Q: The target is an AsnC family transcriptional regulator from Rhodobacterales.

Target sequence: MRCVFVQFRCMPGKTYEVADAIYDREVVSELYSTSGDYDLIAKVYVPADQDVGRFLSENLFDIPGIQRTLTTMTFKAF

Starting minibinder sequence: SNVSVEKIKEEGEEALENGASLEELLELLVEALEAEGATITPTRALQIFFRIARGKSEDDPEELEEAFLEAVEEVMNQ

Computed backbone of the complex, before any changes:
Amino acid sequence: MRCVFVQFRCMPGKTYEVADAIYDREVVSELYSTSGDYDLIAKVYVPADQDVGRFLSENLFDIPGIQRTLTTMTFKAF
Amino acid sequence: SNVSVEKIKEEGEEALENGASLEELLELLVEALEAEGATITPTRALQIFFRIARGKSEDDPEELEEAFLEAVEEVMNQ
């Protein structure tokens, strides 16, 4: 199991729709609205047998209303 | 067989007593499925867990345990 963080910049007026869709994909433990250049940050779990980029594209990045994403890989939890 | 369900539940309970993180619980769930030759995928097991855990606190061990035990039942009865 791999934990990654994904930030989403949403089309104007679409943040709540995108957030609901992210939750409905059932691969996210936490989702927050954020200030700055991005609108949302998600904590996403990816099975170890899957490519992270493909998993995100297939499960999250096809959601309508996403303008841009930034993925942060993690290695160790303190 | 039902032996596998009870064993996985006991391992999850013991892991939580020892301070296991959500990531560790999800790994335990997936490893148990792989060892038992389950018919569902790791992605599907993860999705089942998060559907059950929706609205529960990741920081509350009792809520995590409830979600884990319920997820094991559903996953192993596929």

A: All structures and outcomes here are computed predictions, judged at the binding interface, rather than measurements.

Q: With the starting design as the reference, what does Leu26Ile + Phe50Tyr do to the binder?

A: The modelled interaction gets weaker. In the reference, binder Leu26 on helix 2 rests against target Met1 and Tyr45, while binder Phe50 on helix 3 covers target Glu26, Val27, Val28, Ser29 and Tyr45. The variant has no reliable pose. Altered branching or the added hydroxyl may disturb the fit, but their effects cannot be separated.

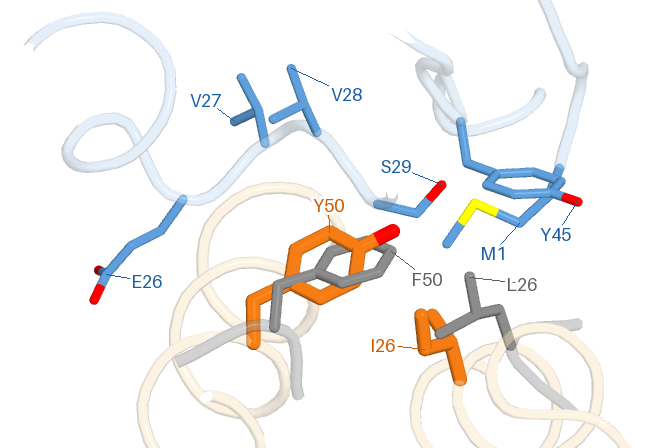
Leu26Ile + Phe50Tyr, with old side chains in gray, new ones in orange, and target Met1, Glu26, Val27, Val28, Ser29 and Tyr45 in blue. These views use one predicted model apiece and draw its polar contacts as dashes; the description keeps to bonds found in a majority of the models.

Q: How does Glu17Lys + Leu29Phe + Leu46His fare?

A: It ranks far lower and cannot be placed with confidence. Of the original binder residues, only Leu46 on helix 3 steadily touches the target, at Met1, Val27 and Tyr45. Polar histidine plausibly suits that greasy patch poorly, though the other replacements may contribute.

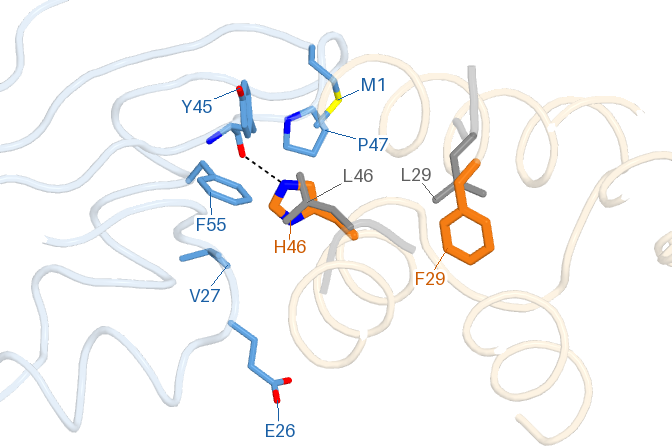
Leu46His and Leu29Phe, with target residues including Met1, Val27 and Tyr45.

Q: What about Phe50Leu alone?

A: The ranking is essentially unchanged, so the reference stays. Leucine reaches the same target residues as phenylalanine, and binder Arg51 gains a salt bridge to target Glu26. An aromatic ring appears unnecessary here.

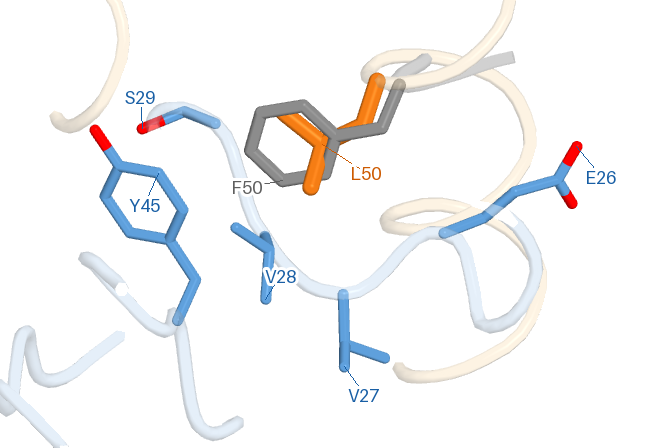
Phe50Leu beside target Glu26, Val27, Val28, Ser29 and Tyr45.

Q: What happens with Pro42Asp + Gln47Met + Arg54Glu?

A: It is predicted to bind far worse, with no dependable pose. In the reference, binder Pro42 touches target Pro47, and binder Gln47 hydrogen-bonds to the backbone of target Arg25. The binder's loop residue Arg54 bonds to the backbone of target Tyr23 and pairs with target Asp24. Reversing that charge could bring repulsion, and methionine cannot reproduce glutamine's hydrogen bond, but the trial isolates neither.

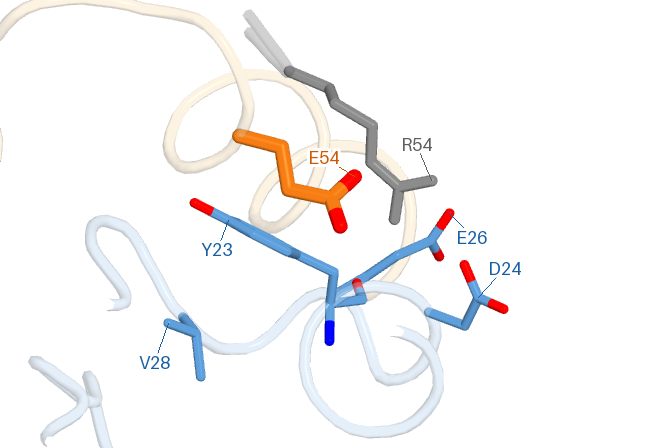
Arg54Glu laid onto the earlier design's pose, with target Tyr23, Asp24, Glu26 and Val28.

Q: And Val30Phe + Arg51Lys?

A: This pair underperforms in silico, and its placement is uncertain. Binder Val30 only grazes target Met1 in the reference, while binder Arg51 lies against target Glu26. Phenylalanine may be too bulky, or lysine may substitute poorly for arginine's broad, flat tip despite keeping the charge.

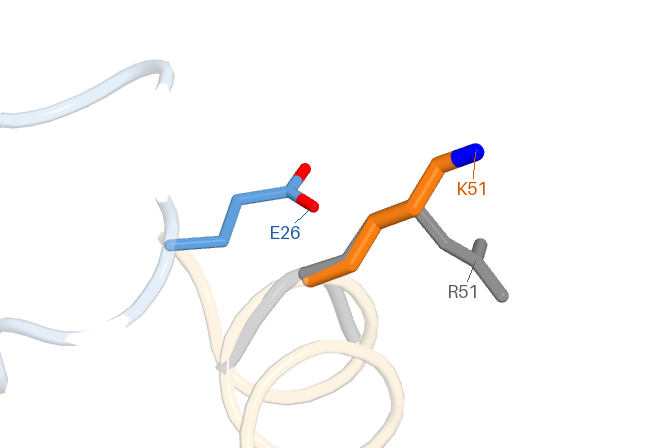
Arg51Lys beside target Glu26.

Q: What is the outcome of Leu26Tyr?

A: It is expected to reduce affinity sharply. The binder's leucine fits against target Met1 and Tyr45, whereas tyrosine yields no trustworthy pose. Since this replacement stands alone, the position clearly matters, probably because its space cannot accommodate a large ring with a polar tip.

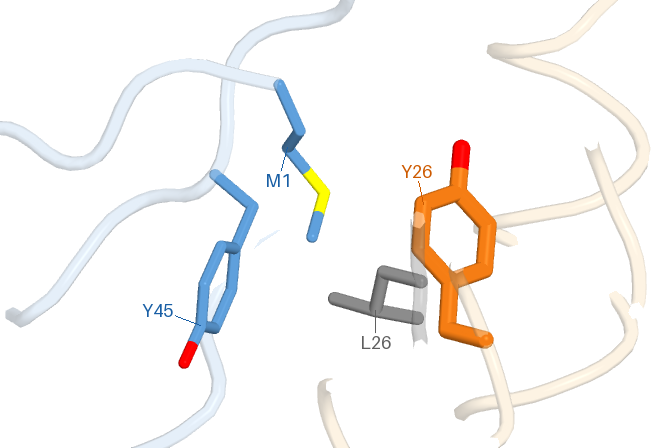
Leu26Tyr beside target Met1 and Tyr45.

Q: How does Glu27Asp + Phe50Leu compare?

A: It ranks higher and becomes the reference. Binder Glu27 on helix 2 simply leans on target Met1, but the shorter aspartate hydrogen-bonds to that residue's backbone. Binder Leu50 keeps target Glu26, Val27 and Val28 while losing Ser29 and Tyr45. Because Phe50Leu alone is neutral, the aspartate's bond is the likely source of the gain.

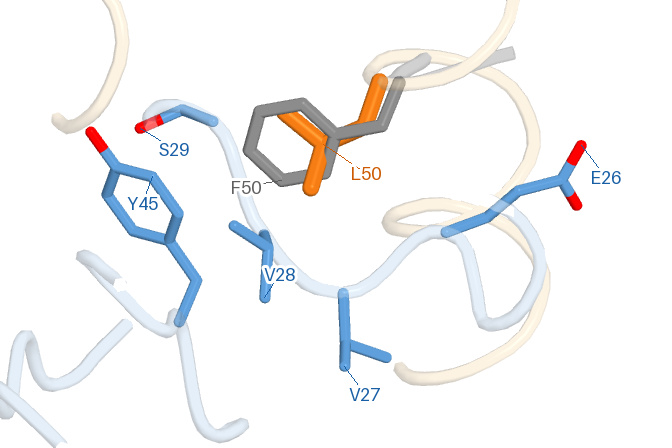
Phe50Leu with target Glu26, Val27, Val28, Ser29 and Tyr45.

Q: What does Leu46Ile + Leu69Val + Glu73Asp do?

A: The modelled interaction weakens. At binder position 46, isoleucine keeps target Met1 but trades Val27 and Tyr45 for Pro47. Binder Leu50 also loses target Glu26, and binder Glu34 approaches the like-charged target Asp49. Positions 69 and 73, on the binder's helix 4, make no steady target contact before or after, so suspicion falls on isoleucine's different branching, without proof.

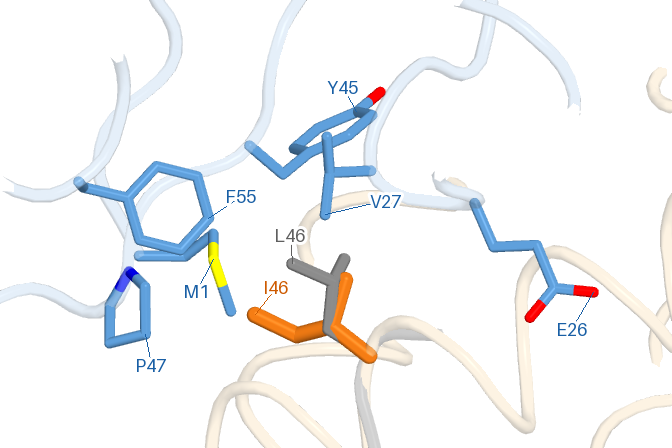
Leu46Ile among target residues including Met1, Val27, Tyr45 and Pro47.

Q: And Glu70Ala?

A: It makes no appreciable difference to the ranking and is not kept. Neither side chain at this helix 4 position holds a contact with the target, so the charge seems dispensable.

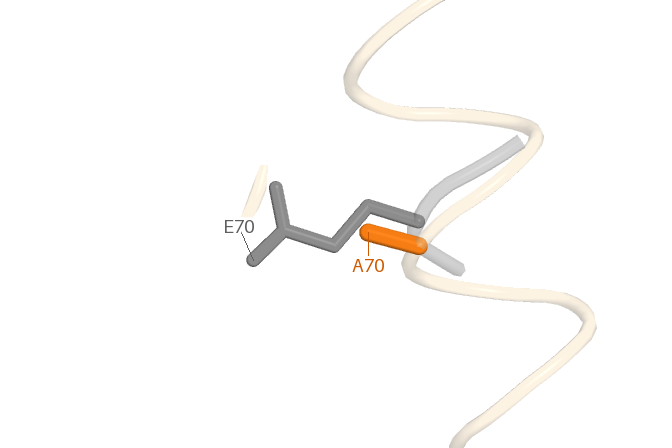
Glu70Ala, with no target residue close enough to be drawn.

Q: What comes of Ala38Pro + Leu50Phe?

A: It ranks about level with the reference, which stays. Binder loop position 38 has no steady target contact with either residue. Phenylalanine at 50 regains target Ser29 and Tyr45, and binder Asp27 adds packing against target Met1. Extra contacts evidently need not improve a prediction.

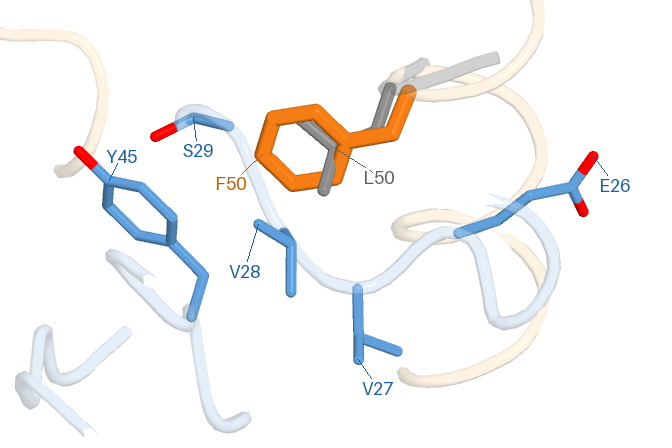
Leu50Phe beside target Glu26, Val27, Val28, Ser29 and Tyr45.

Q: How about Leu46Tyr + Leu69Val?

A: Predicted binding is far worse, and no convincing pose emerges. Binder Leu46 nestles among target Met1, Val27 and Tyr45, where a tyrosine may be too large. That seems the likelier cause, although Leu69Val could affect the binder's own fold.

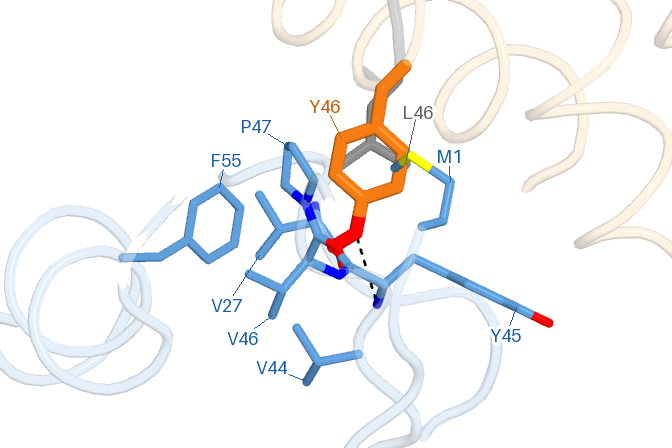
Leu46Tyr among target residues including Met1, Val27, Tyr45 and Phe55.

Q: Where does Pro42Ala + Leu46Ile + Leu50Phe rank?

A: It ranks lower. Binder Ala42 still touches target Pro47, and binder Phe50 gains target Ser29 and Tyr45 while losing Val28. Binder Ile46 keeps target Met1 and Tyr45 but again exchanges Val27 for Pro47, and binder Glu34 again nears target Asp49. The recurring pattern suggests that isoleucine shifts how the binder sits.

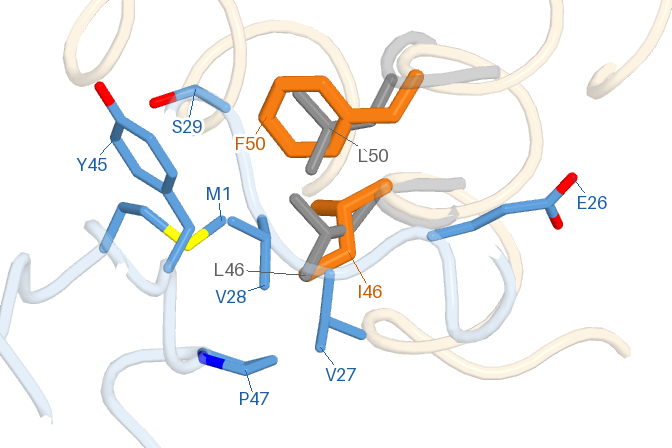
Leu46Ile and Leu50Phe, with target residues including Met1, Val27, Tyr45 and Pro47.

Q: What is predicted for Thr43Gln + Leu46Ile?

A: A large drop in affinity is expected, and the pose is unresolved. In the reference, binder Thr43 on helix 3 hydrogen-bonds to target Gln50 and touches target Phe55. The longer glutamine may fail to match that geometry, compounding any poor fit of isoleucine at binder position 46.

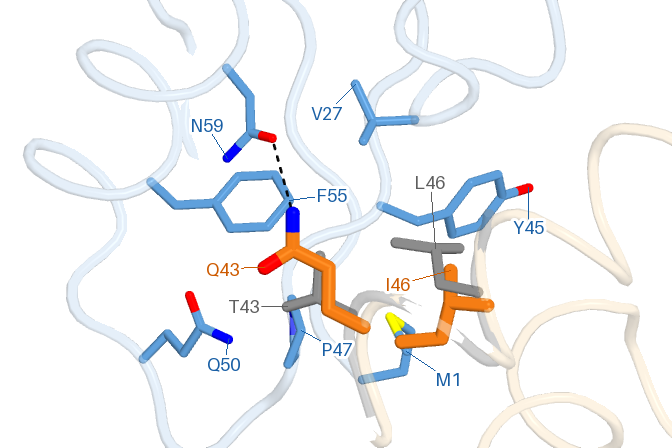
Thr43Gln + Leu46Ile, with target residues including Val27, Tyr45, Gln50 and Phe55.

Q: And for Glu23Leu + Leu26Phe?

A: It underperforms badly in silico, with no reliable placement. Both original helix 2 residues lie against target Tyr45, and binder Leu26 also meets target Met1. A ring at 26 may crowd this spot, as suspected for tyrosine, though the replacement at 23 could share the blame.

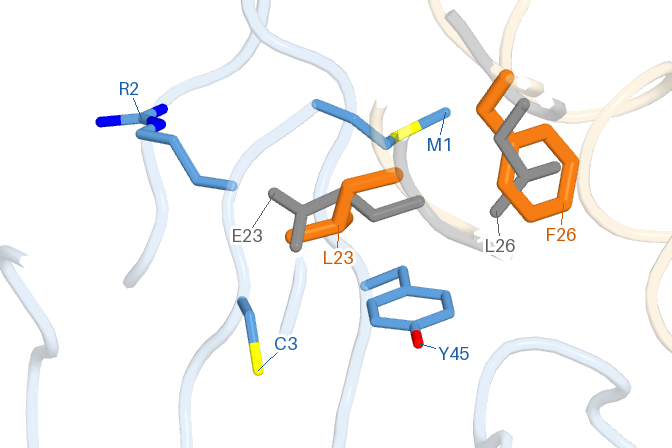
Glu23Leu + Leu26Phe beside target Met1, Arg2, Cys3 and Tyr45.

Q: What does Asp27Phe + Leu50Trp + Arg51His give?

A: The modelled interaction gets much weaker. Binder Phe27 touches target Met1 but loses the backbone hydrogen bond. Binder Trp50 meets target Val27 and Ser29, giving up Glu26 and Val28, and binder His51 hydrogen-bonds to target Glu26 in place of a salt bridge. Elsewhere, binder Leu22 and Leu26 lose target Tyr45, and binder Arg54 loses its salt bridge to target Asp24. The larger rings may push the whole interface out of alignment.

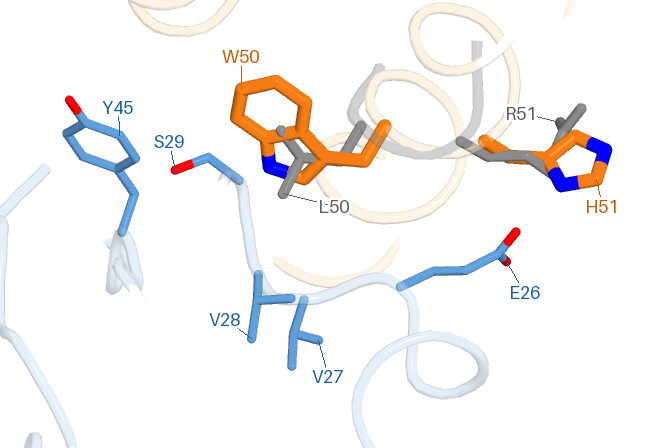
Leu50Trp and Arg51His beside target Glu26, Val27, Val28, Ser29 and Tyr45.

Q: How does Glu23Ser + Leu50Met + Glu70Ala fare?

A: It is predicted to bind better, and all three replacements pass into the reference. Binder Ser23 keeps contact with target Tyr45 and adds a hydrogen bond to the backbone of target Met1. The binder's flexible Met50 retains target Glu26 and Val27 and trades Val28 for Ser29 and Tyr45, while binder Glu58 gains packing against target Ser29. Glu70Ala is neutral alone, so the gain probably comes from serine, methionine or both.

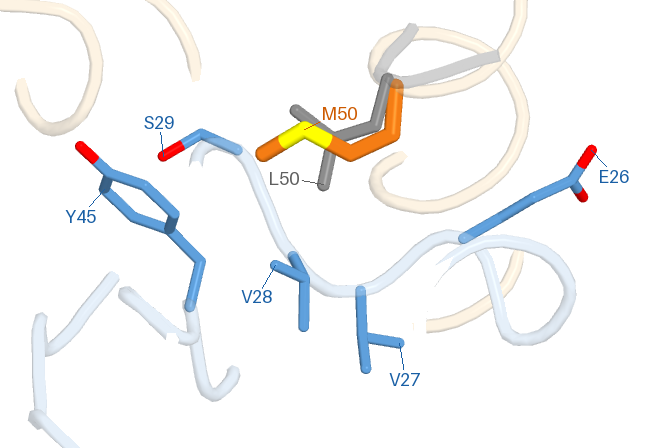
Leu50Met beside target Glu26, Val27, Val28, Ser29 and Tyr45.

Q: What about Arg51Tyr + Glu58Thr?

A: This trial ranks lower. The binder's loop residue Glu58 hydrogen-bonds to target Ser29 and forms a salt bridge with target Lys43, despite lying near target Glu30. The shorter, uncharged threonine keeps none of these contacts. Binder Tyr51 still touches target Glu26, which now pairs with binder Arg54, but binder Met50 loses target Val27. Glutamate's bonds may outweigh its repulsion, though neither replacement is isolated.

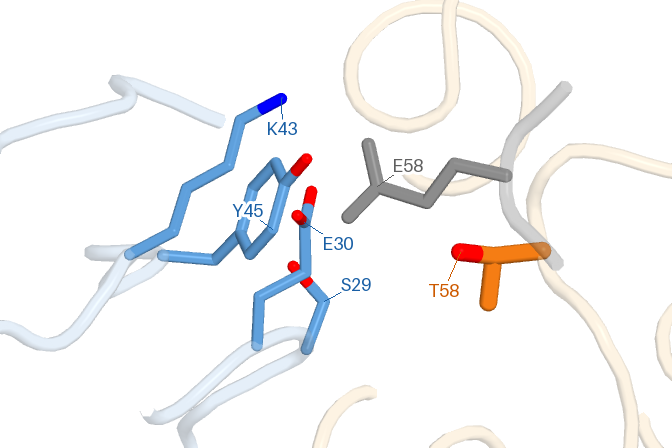
Glu58Thr with target Ser29, Glu30, Lys43 and Tyr45.

Q: What happens with Leu69Asp?

A: It outperforms the reference in silico and takes its place. Neither leucine nor aspartate at this helix 4 position steadily touches the target. Elsewhere, binder Arg51 gains a salt bridge to target Glu26, and binder Glu58 loses its packing against target Ser29. The effect is presumably indirect, and the contacts do not clearly explain it.

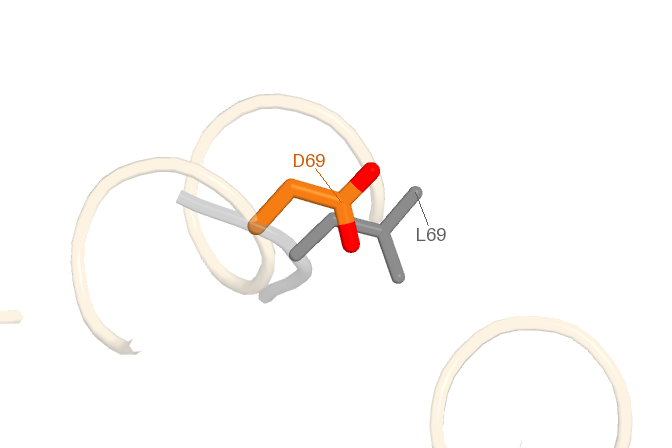
Leu69Asp, with no target residue near enough to be drawn.

Q: And Leu46Ala?

A: That is expected to reduce affinity greatly, and it leaves no credible pose. Alanine's methyl group probably cannot fill the space leucine occupies among target Met1, Val27 and Tyr45. This single replacement shows how heavily the prediction depends on binder Leu46.

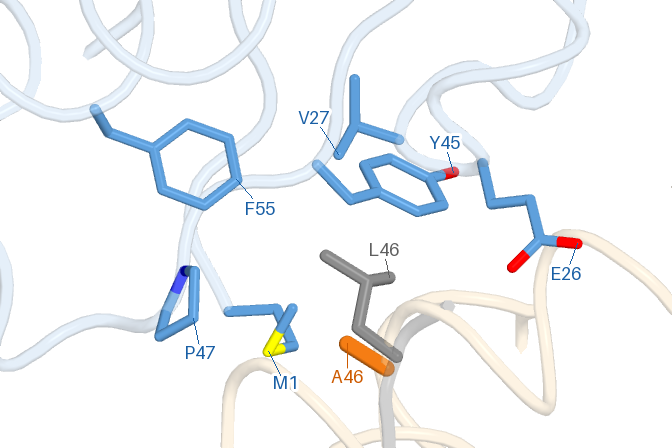
Leu46Ala among target residues including Met1, Val27 and Tyr45.

Q: Which design ranks highest overall?

A: The one carrying Glu23Ser + Glu27Asp + Phe50Met + Leu69Asp + Glu70Ala. It ranks far above the start, and its interface is predicted with confidence.

Final sequence: SNVSVEKIKEEGEEALENGASLSELLDLLVEALEAEGATITPTRALQIFMRIARGKSEDDPEELEEAFDAAVEEVMNQ

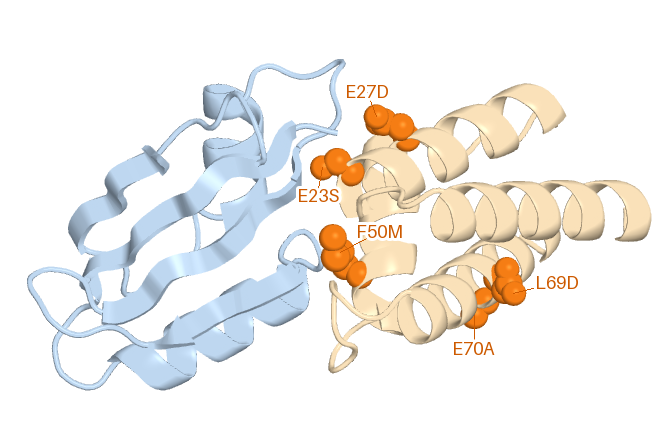
The whole final complex, with the target pale blue, the binder pale orange and side chains that differ from the start as orange spheres.

Q: What does this target want from a binder?

A: The predictions favor a closely fitted hydrophobic center, with binder Leu22, Leu26 and Leu46 gathered on the patch formed by target Met1, Val27 and Tyr45. Leucine is preferred at 26 and 46, where every variant tried ranks lower, although most carry other replacements too. Binder position 50 is more tolerant, accepting phenylalanine, leucine or methionine.

Around that center, they favor polar side chains of the right reach. Binder Asp27 bonds to the backbone of target Met1. Serine at 23 may help too, though its bond is not among the final design's contacts. Binder Thr43 bonds to target Gln50, and binder Gln47 to the backbone of target Arg25. Binder Arg51, Arg54 and Glu58 supply opposite charges for target Glu26, Asp24 and Lys43, respectively.

The clearest things to avoid in the binder are tyrosine at 26 and alanine at 46. Combined replacements also argue, less directly, against isoleucine or rings at either position, phenylalanine at 27 together with tryptophan at 50, and giving up the hydrogen bonds and salt bridges around the rim.